The binder covered a largely acidic surface of a bacterial DUF2004 domain-containing protein, spanning a helix, neighbouring loops and the edge of the C-terminal strand, with a hydrophobic patch between helix and strand.

Target sequence: MPSLNHPYFGELDTDALEEVDVLWESETDLNGQAVNTQLWAAAETEPDAAELDQFAERLQNLAELNSRARAALQAYLEKDNIYITCHREEMEGGDALPDTPAAFVAAMTLHSIALWHQDPYEEGSPLVLDYMIDPDNSDEILAVSVAADGEIQEISWES

Starting minibinder, 65 residues: MFNLLDALRNSPSARLTKEEGGILEFEYLRRSSGRIFLLRVDLISKKARPRPPRAVFEPKLIQEN

All complex structures were predicted, and effects on binding were computed from their interfaces rather than measured. Each mutant was made from the best design so far and compared with it.

## Mutant 1: K60R

K60R left computed binding about the same and was not kept. This lysine in binder strand 4 only grazed target D80, and arginine formed no stable contact, suggesting a peripheral position.

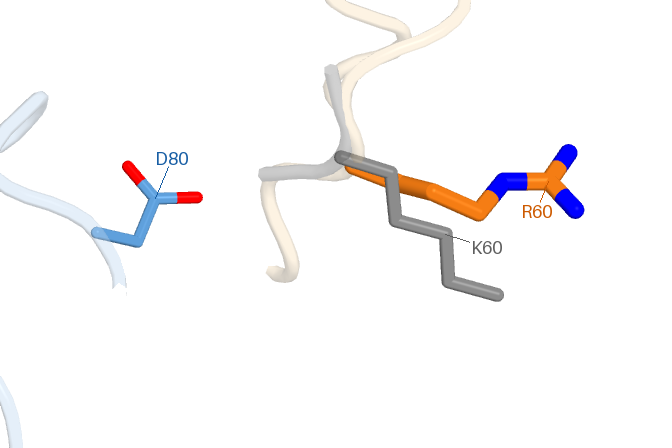
K60R near target D80, with the old side chain in gray, the new one in orange and target residues in blue. Only one of the repeated predictions is pictured each time, with dashes for its possible hydrogen bonds; a bond that most other predictions lack is treated as absent in the text.

## Mutant 2: L39F

With L39F, the modelled interaction got much stronger, and the substitution was carried forward. Leucine in binder strand 3 had scarcely reached target I82, whereas phenylalanine lay against both I82 and W157. The larger ring probably filled hydrophobic space between the target's helix and terminal strand.

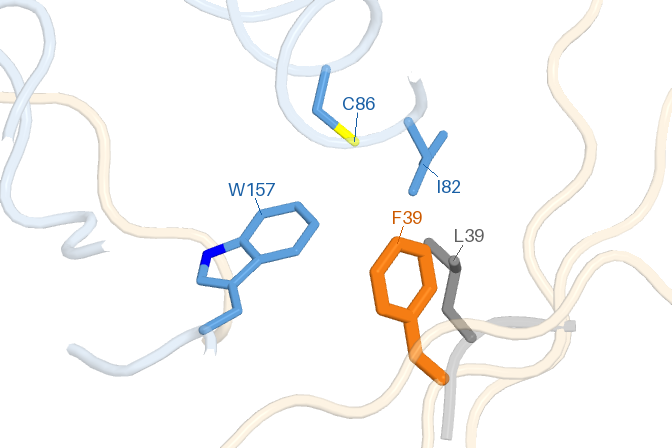
L39F with target I82, C86 and W157.

## Mutant 3: F2N

Computed binding went down sharply with F2N, which was discarded. In the binder's N-terminal loop, phenylalanine had nestled among target C86, H87, E90, M91, S138 and E140, while its backbone hydrogen-bonded to those of N137 and D139. Asparagine merely brushed the target's D136–D139 loop, and binder M1 shifted toward the helix. A small polar side chain apparently could not anchor this segment.

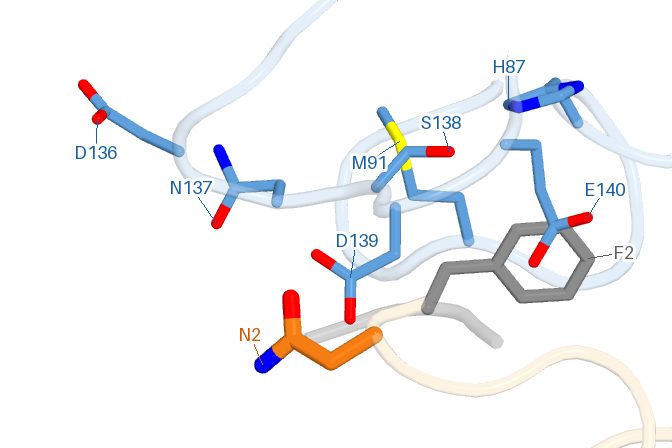
F2N with target H87, M91 and D136 through E140.

## Mutant 4: A55R

A55R was predicted to weaken binding and was not retained. Both residues made the same backbone hydrogen bond from binder strand 4 to target S159. Arginine added no contact of its own, and nearby binder F57 lost contact with target E158 and S159, so the long side chain may have disturbed the strand pairing.

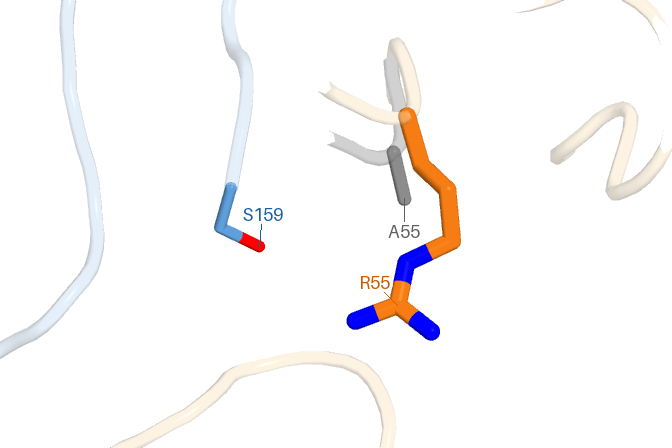
A55R beside target S159.

## Mutant 5: A55G

A55G made the modelled interaction much weaker, so alanine stayed. The backbone bond to target S159 survived, but binder R54 lost its salt bridges to target D130 and E158. Glycine's flexibility may have loosened the start of the strand, whereas alanine restrained the backbone with little bulk.

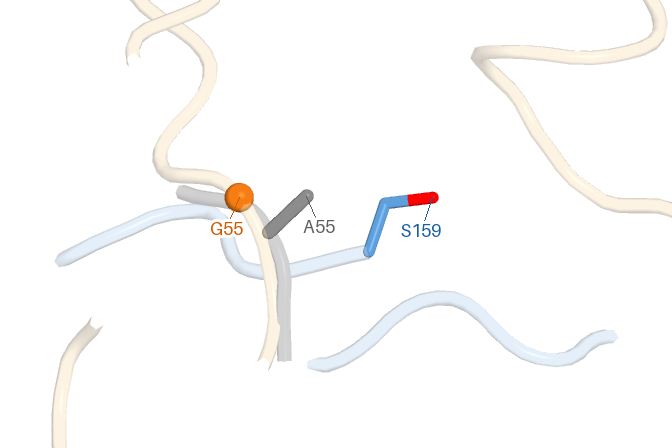
A55G beside target S159.

## Mutant 6: S32G

With S32G, computed binding went down, and the mutant was dropped. Serine in this binder loop had hydrogen-bonded to E89 on the target helix, while glycine held no lasting contact. Losing a hydroxyl suited to the carboxylate was the likely cost.

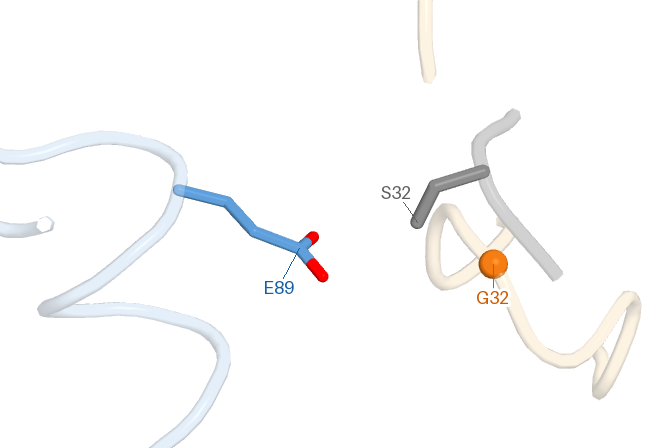
S32G near target E89.

## Mutant 7: M1S

The modelled interaction was essentially unchanged by M1S, which was not adopted. The binder's first methionine had rested along target D136 through D139. Serine instead hydrogen-bonded to D139 and the backbone of N137 and S138, an apparently even trade of packing for polar contacts.

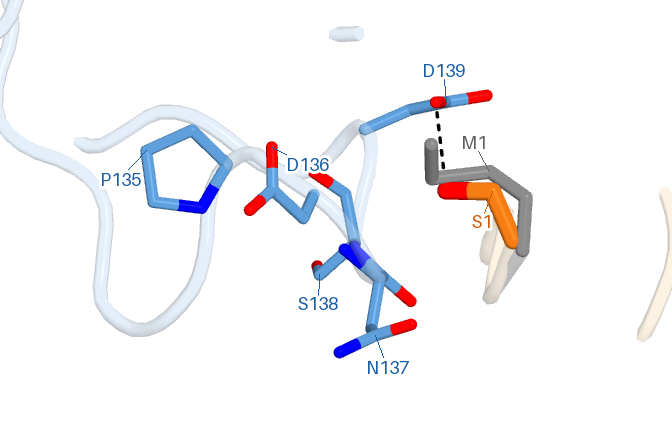
M1S along target P135 through D139.

## Mutant 8: R49E

R49E was predicted to weaken binding and was set aside. Arginine in this binder loop had leaned against target Y121 and E123, but glutamate only skimmed Y121. Its shorter reach and a negative charge near E123 could both have contributed.

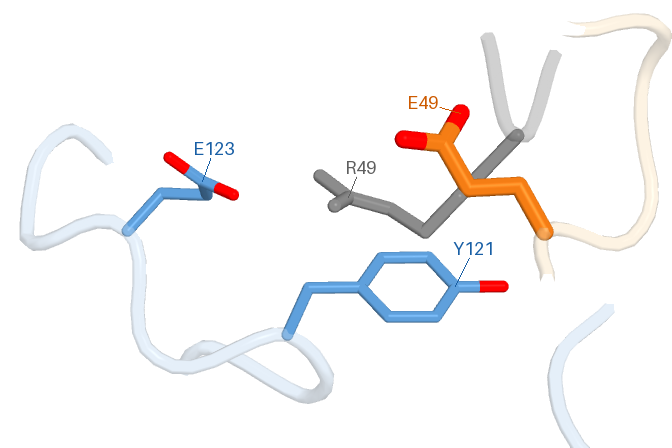
R49E with target Y121 and E123.

## Mutant 9: L4K

Computed binding went down steeply with L4K, which was rejected. Leucine in binder helix 1 had touched target E140 and W157 and made a backbone hydrogen bond to E140. Lysine kept these, reached target C86 and formed a salt bridge with E90, so its contacts alone did not explain the loss. Partly burying a charge in a hydrophobic site may have cost more than the salt bridge returned.

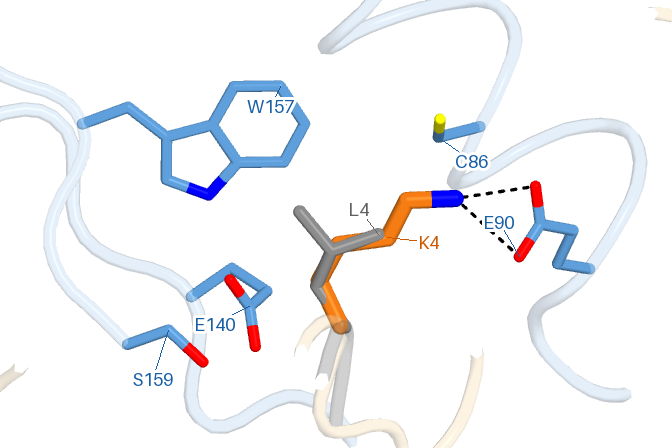
L4K with target C86, E90, E140 and W157.

## Mutant 10: F39W

The modelled interaction got far weaker with F39W, and phenylalanine was retained. Binder F39 had sat against target I82 and W157, but the mutant could not be placed reliably on the target. Tryptophan was plausibly too bulky for a space that leucine had underfilled.

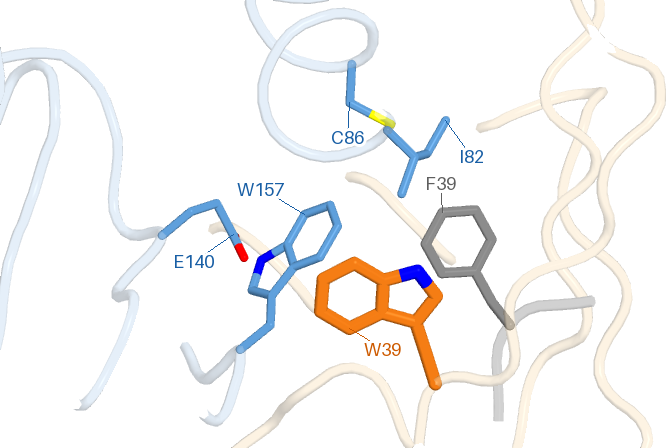
F39W laid onto the earlier design's pose, with target I82, C86, E140 and W157.

## Mutant 11: M1R+L4M

M1R+L4M was predicted to strengthen binding and became the best design so far. Where methionine had simply lain along the target loop, binder R1 formed a salt bridge with D139 and hydrogen bonds to the backbone of P135, D136 and S138. Binder M4 kept leucine's contacts and also reached target C86, as lysine had, but without a charge. Both changes seemed chemically suited to their sites, though neither was tested alone.

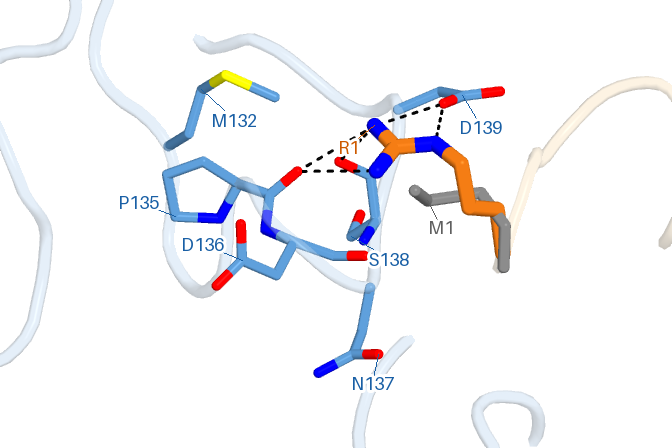
M1R, from the double mutant, with target M132 and P135 through D139.

## Mutant 12: R54S

R54S sent computed binding down and was not kept. Arginine, just before binder strand 4, had formed salt bridges with target D130 and E158 and lain across I141, E158 and S159. Serine retained only a glancing contact with S159, presumably lacking the length and charge to engage this acidic site.

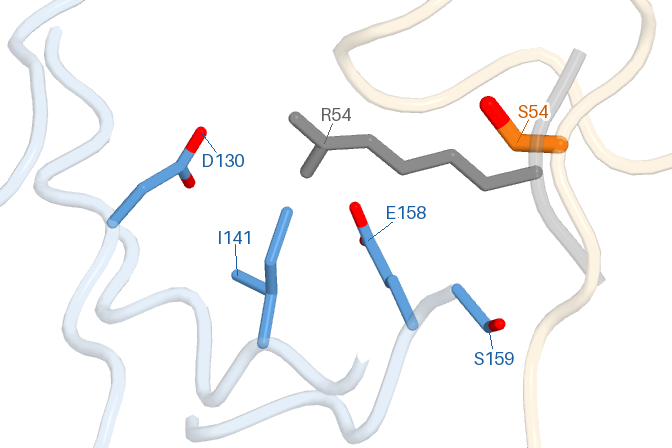
R54S with target D130, I141, E158 and S159.

## Mutant 13: R30E

With R30E, the modelled interaction got stronger, and the substitution was carried forward. Arginine in binder strand 2 had hydrogen-bonded to target N81 and T85 and touched I82. Glutamate kept only the T85 contacts and sat near the like-charged target E89, which did not explain a gain. However, binder R35 acquired a salt bridge with target D80 and a hydrogen bond to N81, so the benefit may have been indirect.

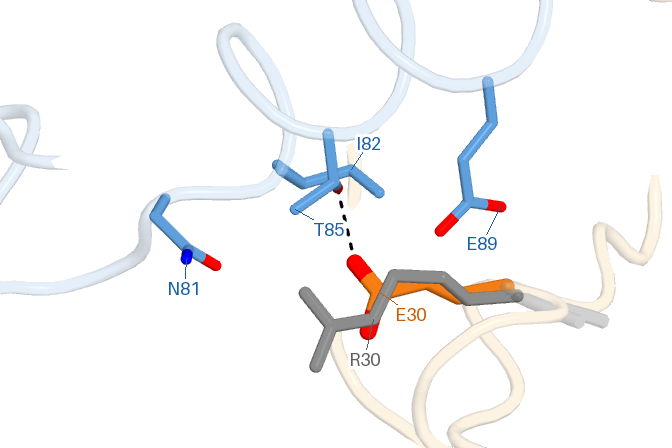
R30E with target N81, I82, T85 and E89.

## Mutant 14: K46P

K46P made no appreciable difference to computed binding and was left out. Lysine and proline in this binder loop each made only marginal contact with target E123, so there was probably little to lose.

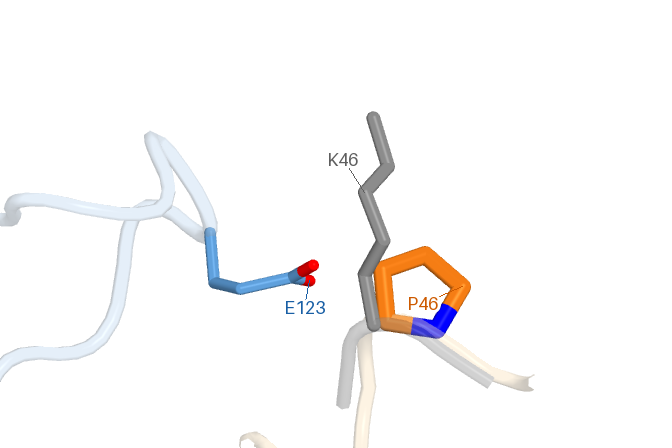
K46P near target E123.

## Mutant 15: F2S+F37I

F2S+F37I was predicted to weaken binding greatly, and neither substitution was kept. Binder S2 preserved the backbone bonds to target N137 and D139 but lost the ring's contacts with H87, E90, M91, S138 and E140. In binder strand 3, I37 still met target I82 but no longer D80. The earlier F2N result made position 2 the likelier cause, although the effects were not separated.

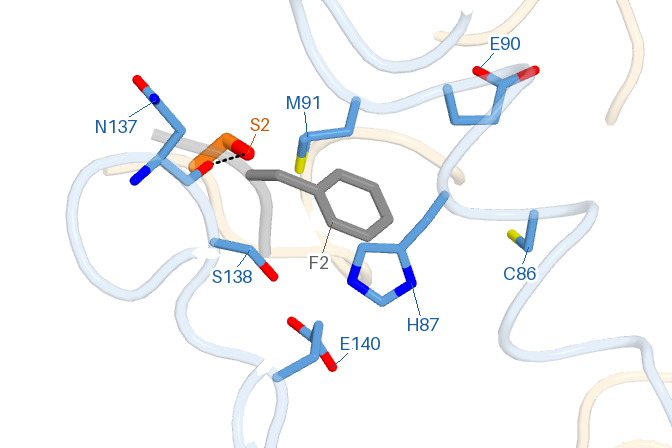
F2S, from the double mutant, with target H87, E90, M91, S138 and E140.

## Mutant 16: F37Y

Computed binding stayed level with F37Y, so phenylalanine remained. Tyrosine kept the ring contacts with target D80 and I82 and added a hydrogen bond to D80. Binder R35 meanwhile lost its salt bridge to that aspartate, perhaps cancelling the gain.

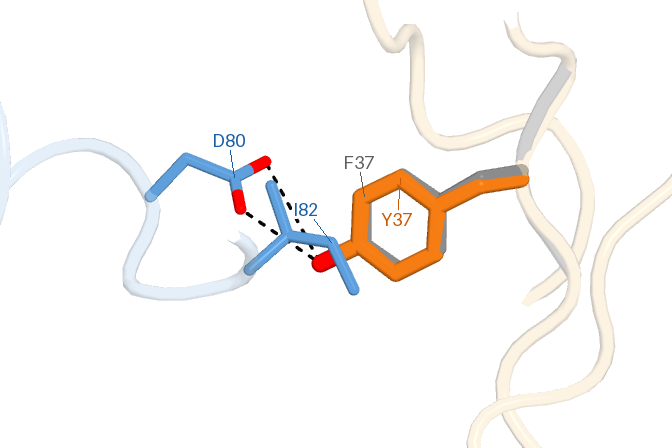
F37Y with target D80 and I82.

## Mutant 17: R31K

R31K left the modelled interaction about as strong and was not adopted. Lysine in this binder loop still lay against target E89 and bonded to it through its own backbone. Arginine's salt bridge to target E90 and hydrogen bond to the E89 backbone were lost, and so appeared dispensable.

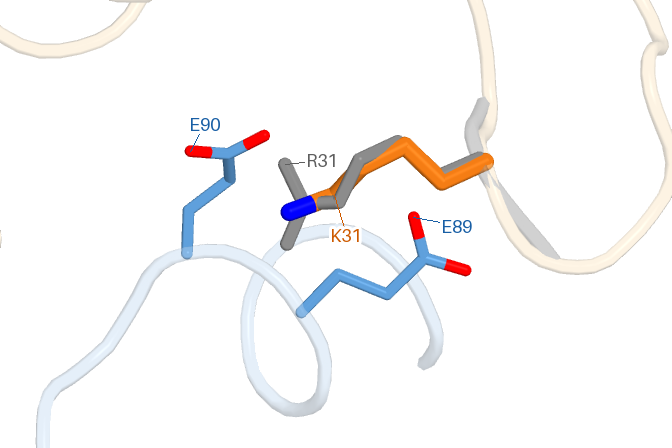
R31K with target E89 and E90.

## Final design and target preferences

The best design overall was mutant 13, carrying M1R+L4M+R30E+L39F. Its computed binding was far stronger than the starting design's, and its interface was predicted with confidence.

Final sequence: RFNMLDALRNSPSARLTKEEGGILEFEYLERSSGRIFLFRVDLISKKARPRPPRAVFEPKLIQEN

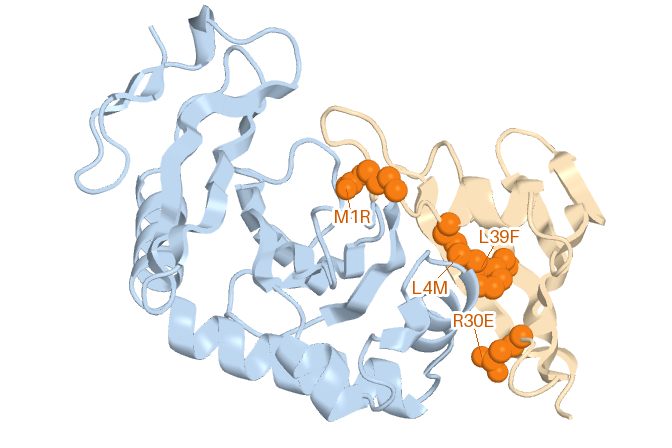
The whole final complex, with the target in pale blue, the binder in pale orange and side chains that differ from the start as orange spheres.

The predictions favored well-fitted hydrophobic anchors on the binder: F2 between the target's helix and loop, F39 against target I82 and W157, and a nonpolar residue at position 4. Around these, they favored binder R54 at target D130 and E158, R49 near target Y121, S32 at target E89, and alanine at position 55, where the strands paired. Binder R1 was favored together with M4, and glutamate was preferred to arginine at position 30, so positive charge did not always suit this acidic surface. Binder positions 31, 37, 46 and 60 tolerated the single substitutions tried.

The predictions argued against a small polar residue at binder position 2, lysine at 4, tryptophan at 39, glycine at 32 or 55, arginine at 55, a negative charge at 49 and a short, uncharged side chain at 54.